Mutating a Minibinder Against a Bacterial DUF3997 Protein

We begin with a 64-residue minibinder, built of strands and helices, that has no reliably predicted position on its target, a bacterial DUF3997 domain-containing protein.

Target sequence: MFINRKGLKISVLMALMLLLAGCGPSDERLVGPYLLAHIDSQKDMYLCYELPEGNCVGRIQKTVFAVGWDERYIVAKRHPDNDRKIVQYFFLEMEKDSVTGPMTEESFHQHARLLGLPAFSKTIRQLE

Starting binder sequence: MIRFFYDDDTDSFKFRKPFKKGGKEKSATISKKADKEDFTEEEALEFVASLSDEEIIKYLEENQ

Predicted structure:
């Protein structure tokens, strides 16, 4: 029965290594394949789509500081060019993986009323 | 696992990619200057994904 014990130890170790390498401590899954992630620091916070192999491809560029989501849409706000005076609004339709934006707050509220977009539910205060 | 986006500030694709050095897993930040018209996100990801650990170490030494 020594194969079962040695094989189990090896399998558990390999699984633990994969689990530890699978998620960065700063990554946060919002819904389905969509993550909030950053590269160097929180100033690089962006929304991305996680592929099956675990790589995450950008959808809404840095610096995202607020998001909300439901079963159909993700909404996001960002500061372009590290300029906290400027706020750009986006929404993403998950079925099509389609991003709309940048738009002004007024334009965003018009779309929100027409489409039933979710409210912003998470704000990263350090980045606001 | 690779994290990336296009950085408008520098006209570059910016990546964070894991690599191994001395038996330890580390991460490198890699920037590839690219005109958005010349490279898709898929092409940029394929470029970074194809880098060996040795190539990443060389990149870091050259960009110190």
């Amino acid at each position: 029965m020594f194969i079962n014990r040695k094989g189990l130890k090896i399998s558990v170790l390999m699984a633990l290594m994969l689990l530890l390498a699978g998620c960065g401590p700063s990554d946060e899954r919002l819904v389905g394949p969509y993550l909030l992630a950053h590269i160097d620091s929180q100033k690089d916070m962006y929304l991305c789509y996680e592929l099956p192999e675990g790589n995450c491809v950008g959808r809404i560029q840095k610096t995202v500081f607020a998001v909300g989501w439901d079963e159909r849409y993700i909404v996001a706000k960002r500061h372009p060019d590290n300029d906290r005076k400027i706020v750009q609004y986006f929404f993403l339709e998950m079925e099509k993986d389609s991003v709309t934006g940048p738009m002004t707050e007024e334009s965003f509220h018009q779309h929100a009323r027409l489409l039933g977009l979710p409210a912003f539910s998470k704000t990263i205060r350090q980045l606001e | 696992m690779i994290r990336f986006f296009y950085d408008d500030d520098t006209d570059s694709f910016k990546f964070r990619k894991p690599f191994k050095k001395g038996g330890k897993e580390k991460s490198a930040t890699i920037s590839k200057k690219a005109d958005k018209e010349d490279f898709t996100e898929e092409e940029a990801l394929e470029f970074v994904a194809s880098l060996s650990d040795e190539e990443i170490i060389k990149y870091l030494e050259e960009n110190q």

Every structure and outcome here is computed, with nothing measured in a laboratory. Each design is made from the running best and compared with it, beginning with the starting binder.

Design 1. Problem: In the binder's second strand, where no contacts can yet be assigned, we change lysine 14 to phenylalanine. Does predicted binding get worse or better? Solution: Worse, most likely, so lysine stays. An aromatic ring replaces a positive charge, but without a dependable pose we cannot say why that matters.

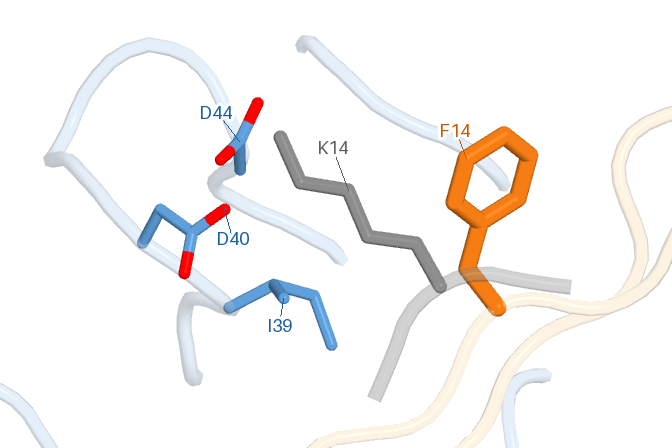
Lysine 14 to phenylalanine, with the old side chain gray, the new one orange, and target Ile39, Asp40 and Asp44 blue. These views use one predicted model apiece and draw its polar contacts as dashes; the text follows the consensus of the predictions, so the two can differ.

Design 2. Problem: Binder Arg3, in the first strand, also has no established partner. Should arginine 3 to alanine be considered a gain-of-binding mutation? Solution: No, it is predicted to lose binding, and we keep arginine. The pose remains uncertain, though trimming to a methyl group may remove a useful charge.

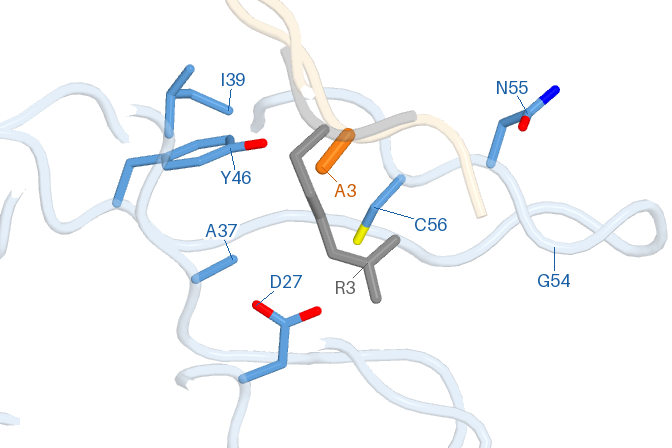
Arginine 3 to alanine, shown with target Asp27, Gly54, Cys56 and their neighbours.

Design 3. Problem: Binder Thr29 lies in the third strand, its contacts unknown. Does threonine 29 to arginine hurt binding? Solution: Yes, it hurts predicted binding and is dropped. This binder finds no clear seat either, so the cost of the long, charged side chain goes unexplained.

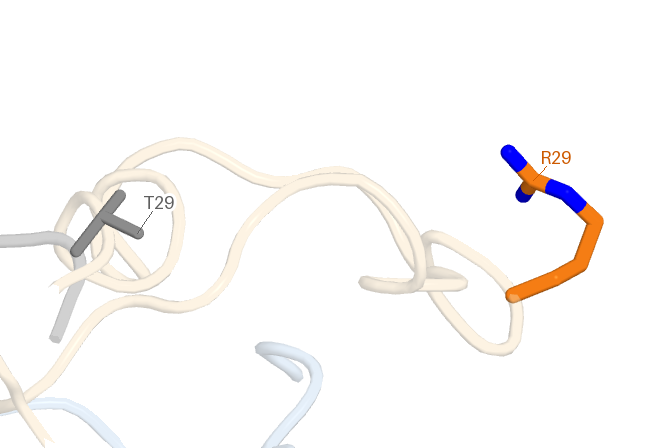
Threonine 29 to arginine, with the old binder laid onto the new pose and no target residue near enough to draw.

Design 4. Problem: Suppose we change glutamate 41 to glutamine in the binder's first helix, still without known contacts. Is that an upgrade? Solution: No, the prediction is more of a wash. Removing the charge leaves the placement unresolved, and the starting binder remains the running best.

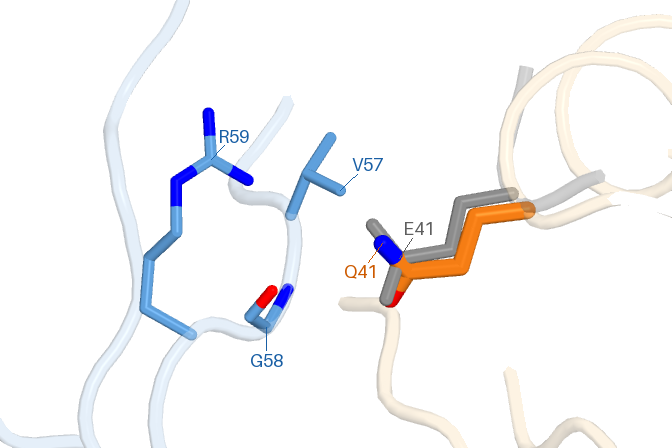
Glutamate 41 to glutamine, shown with target Val57, Gly58 and Arg59.

Design 5. Problem: Binder Phe5, in the first strand, has no assignable contacts. Can you tell me whether phenylalanine 5 to methionine makes binding worse or better? Solution: Better, by prediction, and it becomes the running best. A credible pose appears, with Met5 against target Ile39, Tyr46, Gln61 and Lys62. A flexible hydrophobic chain probably fits this patch more easily than a rigid ring.

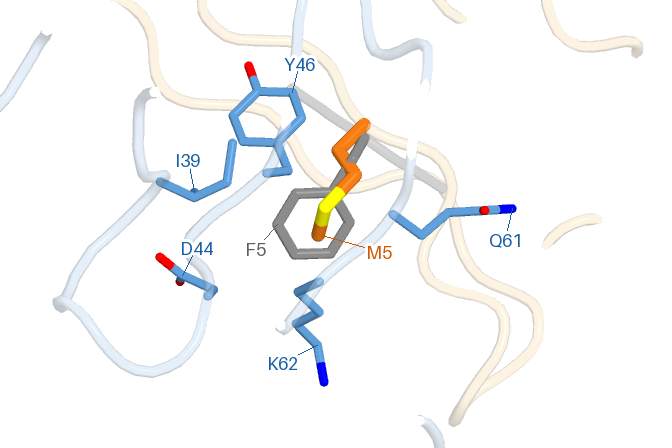
Phenylalanine 5 to methionine, among target Ile39, Asp44, Tyr46, Gln61 and Lys62.

Design 6. Problem: Binder Thr29 now touches target Asp40 and hydrogen-bonds to it. Should threonine 29 to isoleucine count as a gain of binding? Solution: Yes, a large predicted gain, which we carry forward. The pose shifts, and Ile29 meets target Leu19, Ile39 and Asp40 while its backbone bonds to that of target Met17. Binder Arg3 gains a hydrogen bond to the target's Gly54 backbone and contact with Cys56. Nonpolar packing here seems worth more than the hydroxyl's bond.

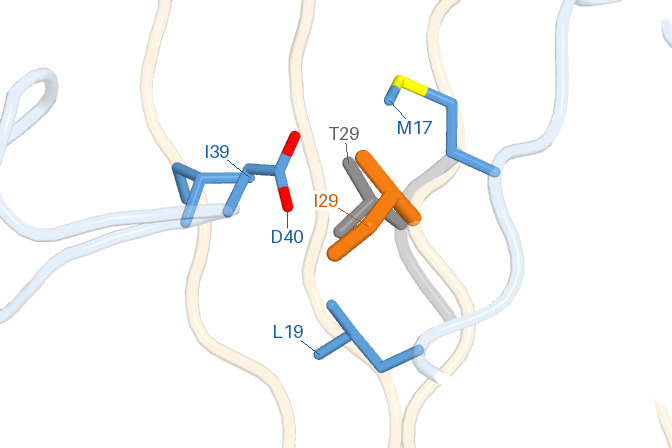
Threonine 29 to isoleucine, with the old binder laid onto the new pose beside target Met17, Leu19, Ile39 and Asp40.

Design 7. Problem: Binder Met1, in the opening loop, rests on target Gly54, while third-strand Ser27 grazes target Leu18 and Leu19, and Ser31 grazes target Ala15. Do methionine 1 to arginine, serine 27 to arginine and serine 31 to isoleucine together hurt binding? Solution: Yes, predicted binding suffers badly, and none is kept. The binder can no longer be placed reliably. Added charge or bulk may be responsible, but we cannot single out one mutation.

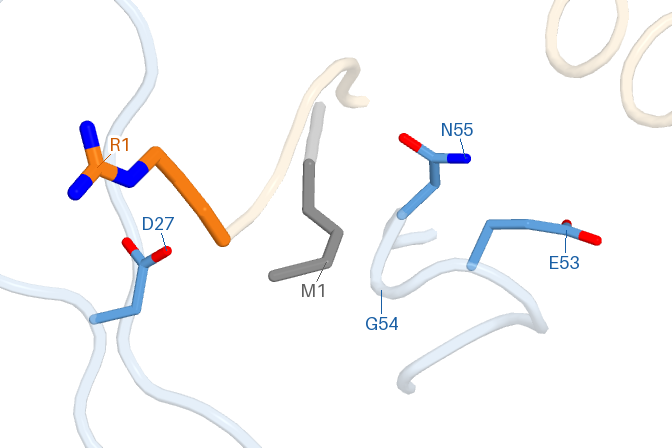
Methionine 1 to arginine, shown with target Asp27, Glu53, Gly54 and Asn55.

Design 8. Problem: Binder Lys58, in the second helix, makes no lasting contact with the target. Would lysine 58 to phenylalanine be an upgrade? Solution: No, a steep predicted downgrade, so lysine stays. The pose becomes uncertain again, a result the contacts do not explain.

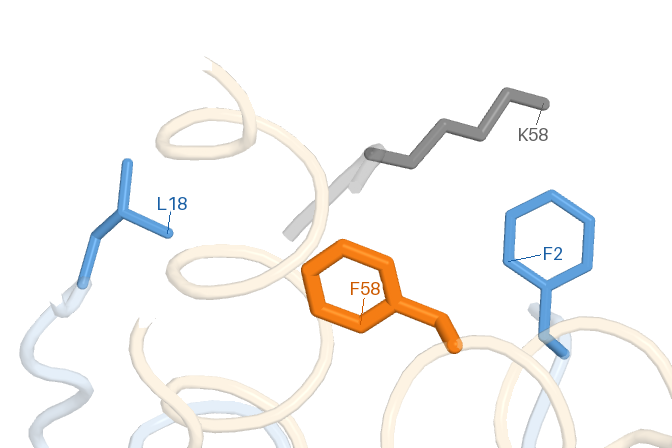
Lysine 58 to phenylalanine, with the variant laid onto the earlier design's pose near target Phe2 and Leu18.

Design 9. Problem: Binder Phe19, in the second strand, leans on target Leu18. Does predicted binding get worse or better with phenylalanine 19 to tyrosine? Solution: Better, most likely, and tyrosine joins the running best. Yet the more polar ring has no consistent target partner, so the contacts offer no reason for the gain.

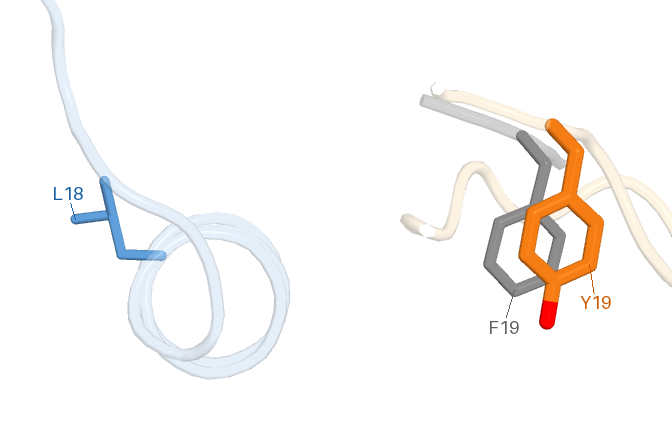
Phenylalanine 19 to tyrosine, shown with target Leu18.

Design 10. Problem: Binder Met1 touches target Gly54. First-strand Phe4 lies against target Val57, its backbone bonding to target Tyr46, Cys56 and Gly58. The binder's loop residue Asp9 forms a salt bridge with target Lys62 and bonds to the backbone of target Asp81, pressing close to that residue's like charge. Do methionine 1 to glycine, phenylalanine 4 to valine and aspartate 9 to serine make a gain-of-binding design? Solution: Yes, it gains predicted binding, and all are kept. Gly1 only brushes target Gly54 and Asn55, Val4 preserves the old contacts, and Ser9 simply touches target Asp81. The pose shifts, bringing binder Glu41 onto target Gly58 and binder Glu42 into a salt bridge with target Arg59, although binder Asp8 now nears the like charge of Asp81 and binder Arg16 leaves target Pro25. Less bulk may let the helix approach, but the credit cannot be divided.

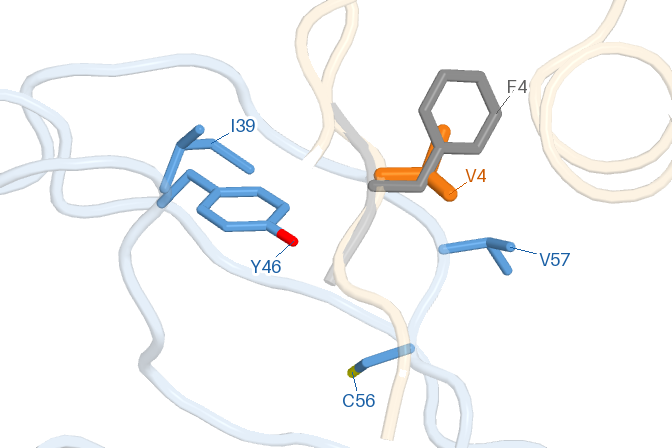
Phenylalanine 4 to valine, shown with target Ile39, Tyr46, Cys56 and Val57.

Design 11. Problem: Binder Ile29 now sits against target Ile39 and Asp40. Does isoleucine 29 to histidine hurt binding? Solution: Yes, in the prediction it does, and isoleucine stays. His29 hydrogen-bonds to Asp40 and the Ile39 backbone, and still touches Asp40, but gives up packing against Ile39. As with threonine, polar bonds seem a poor substitute for hydrophobic contact.

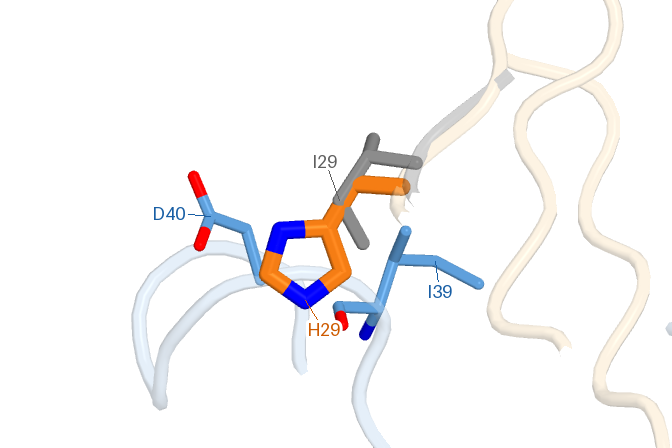
Isoleucine 29 to histidine, beside target Ile39 and Asp40.

Design 12. Problem: Binder Val4 holds its backbone bonds and touches target Val57. In the binder's second strand, Asp11 has no regular partner and Phe15 skims target Ile39. Suppose we change valine 4 to phenylalanine, aspartate 11 to asparagine and phenylalanine 15 to leucine. An upgrade? Solution: No, a large predicted downgrade, and all are discarded. Phe4 keeps the backbone bonds but loses Val57, while Asn11 and Leu15 add nothing new. Binder Arg3 gains packing against target Asp27, but binder Asp8, Glu41 and Glu42 lose target Gln61, Gly58 and Arg59, respectively. The ring may displace the helix, though the other mutations could contribute.

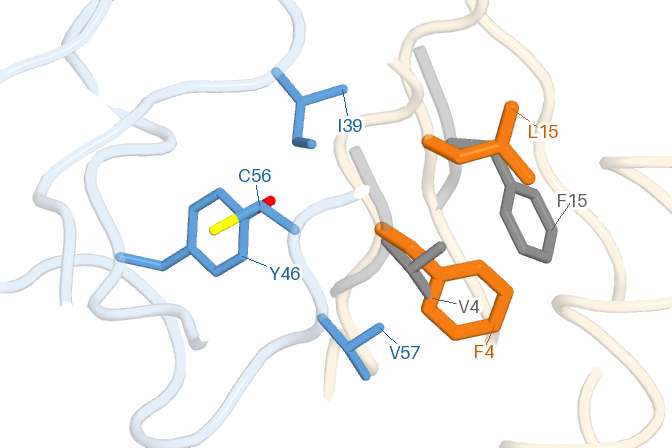
Valine 4 to phenylalanine and phenylalanine 15 to leucine, with target Ile39, Tyr46, Cys56 and Val57.

Design 13. Problem: Binder Ile2, in the opening loop, nestles against target Asn55, and its backbone bonds to target Asn55 and Cys56. Is binding worse or better with isoleucine 2 to leucine? Solution: Far worse, as computed, so we keep isoleucine. Leu2 makes the same contacts, which leaves the loss unexplained. Perhaps isoleucine's branch next to the backbone favors the extended shape needed here.

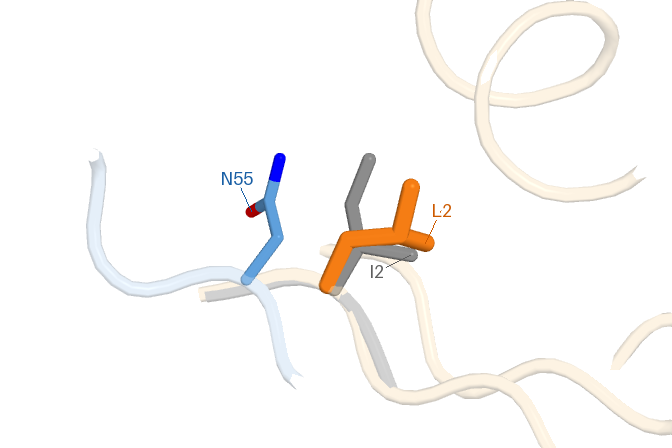
Isoleucine 2 to leucine, beside target Asn55.

Design 14. Problem: Binder Val4 pairs with the target's strand and contacts its Val57. Should valine 4 to isoleucine be considered a gain of binding? Solution: No, it loses predicted binding, and valine stays. Ile4 retains those contacts, but the pose shifts, and binder Glu41, Glu42 and Leu45 lose their respective holds on target Gly58, Arg59 and Val57. Even one extra carbon appears to keep the helix away.

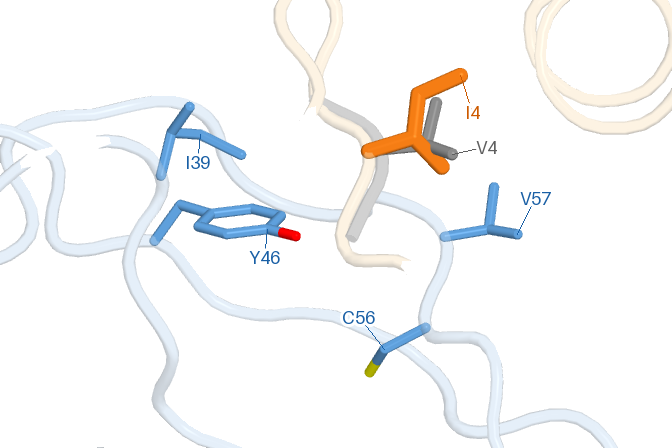
Valine 4 to isoleucine, shown with target Ile39, Tyr46, Cys56 and Val57.

Design 15. Problem: Binder Arg3 forms a salt bridge with target Asp27, bonds to the target's Gly54 backbone and lies along its Cys56. Does arginine 3 to histidine hurt? Solution: Yes, it hurts modelled binding and is set aside. His3 hydrogen-bonds to Asp27 and touches both it and Cys56, but the salt bridge and Gly54 bond disappear. Binder Glu42 replaces Leu45 against target Val57, and binder Glu41 leaves target Gly58. Histidine probably lacks the necessary reach and charge.

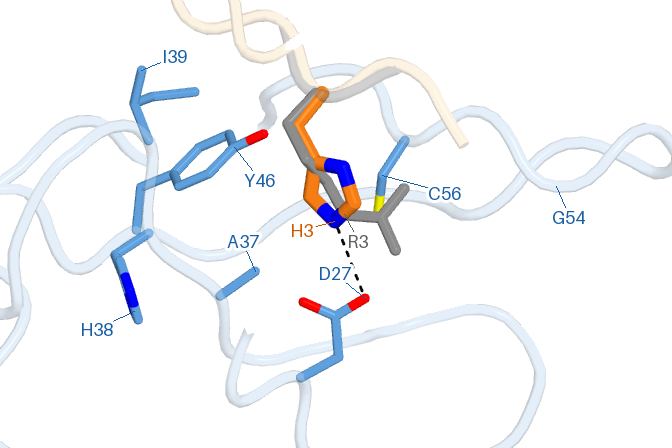
Arginine 3 to histidine, with target Asp27, Gly54, Cys56 and surrounding residues.

Design 16. Problem: Suppose instead we change arginine 3 to tyrosine, at the same contacts with target Asp27, Gly54 and Cys56. Would that be an upgrade? Solution: No, a predicted downgrade, and arginine remains. Tyr3 hydrogen-bonds to target Asp27 and spreads over Asp27, Ala37, Cys48 and Cys56. Target Val57 gains binder Glu42 but loses binder Val4 and Leu45. Broader packing apparently cannot replace the salt bridge and the bond to Gly54.

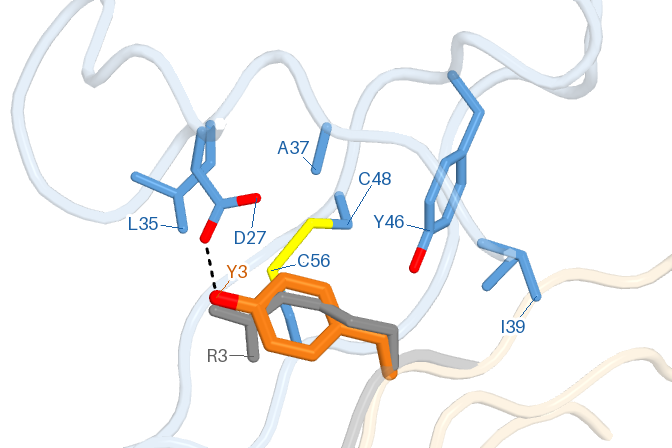
Arginine 3 to tyrosine, with target residues including Asp27, Ala37, Cys48 and Cys56.

Design 17. Problem: Binder Lys14 rests against target Ile39. Can you tell me whether predicted binding gets worse or better with lysine 14 to arginine? Solution: Worse, most likely, so the running best stands. Arg14 keeps Ile39 and adds a salt bridge with target Asp44, but binder Asp8 loses target Gln61 and binder Glu41 loses target Gly58. The new pairing may not repay the disturbance elsewhere.

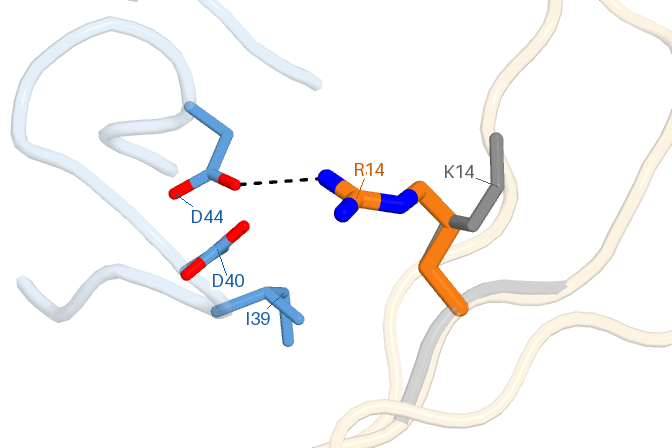
Lysine 14 to arginine, beside target Ile39, Asp40 and Asp44.

Design 18. Problem: Binder Ile2 touches target Asn55 and makes backbone bonds to it and to target Cys56. Should isoleucine 2 to tryptophan count as a gain of binding? Solution: No, the predicted loss is large, and isoleucine stays. Trp2 preserves the local contacts, but binder Val4 parts from target Val57 and binder Ile29 from target Ile39. The bulky ring may strain the fit, and like leucine it lacks a branch next to the backbone.

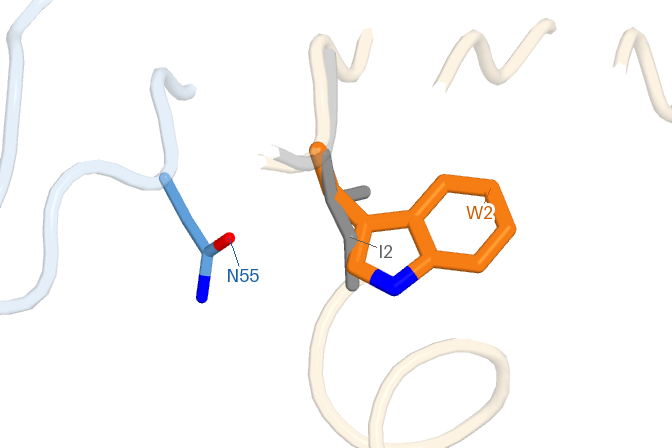
Isoleucine 2 to tryptophan, beside target Asn55.

The overall best is design 10, with a confidently modelled interface and far better predicted binding than the start. It carries methionine 1 to glycine, phenylalanine 4 to valine, phenylalanine 5 to methionine, aspartate 9 to serine, phenylalanine 19 to tyrosine and threonine 29 to isoleucine.

Final binder sequence: GIRVMYDDSTDSFKFRKPYKKGGKEKSAIISKKADKEDFTEEEALEFVASLSDEEIIKYLEENQ

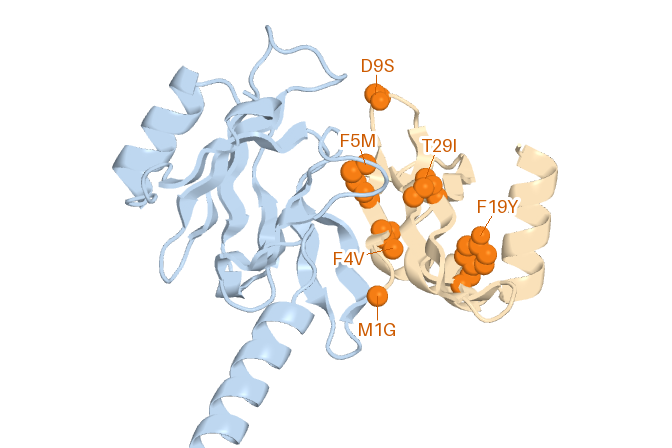
The whole final complex, with the target pale blue, the binder pale orange and the side chains that differ from the start as orange spheres.

So what does this target want? The predictions favor a binder whose backbone, at positions 2 and 4, pairs with the target strand from Asn55 to Gly58. They prefer isoleucine at 2 and compact valine at 4, which seems to leave room for binder Glu41, Glu42 and Leu45 to reach that strand and its Arg59. Between them, they favor arginine at 3, long and charged enough to engage target Asp27 and Gly54.

Around target Ile39, they favor hydrophobic contact from flexible Met5 and branched Ile29, supported by binder Lys14 and Arg16. Salt bridges from binder Arg16 to target Asp27 and from binder Asp8 to target Arg78 complete the picture, though neither is tested directly. The predictions discourage leucine or tryptophan at binder position 2, loss of arginine at 3, extra bulk at 4, polar or charged residues at 29, and phenylalanine or arginine at 14. They also favor keeping binder Lys58 and Tyr19, for reasons the interface does not reveal.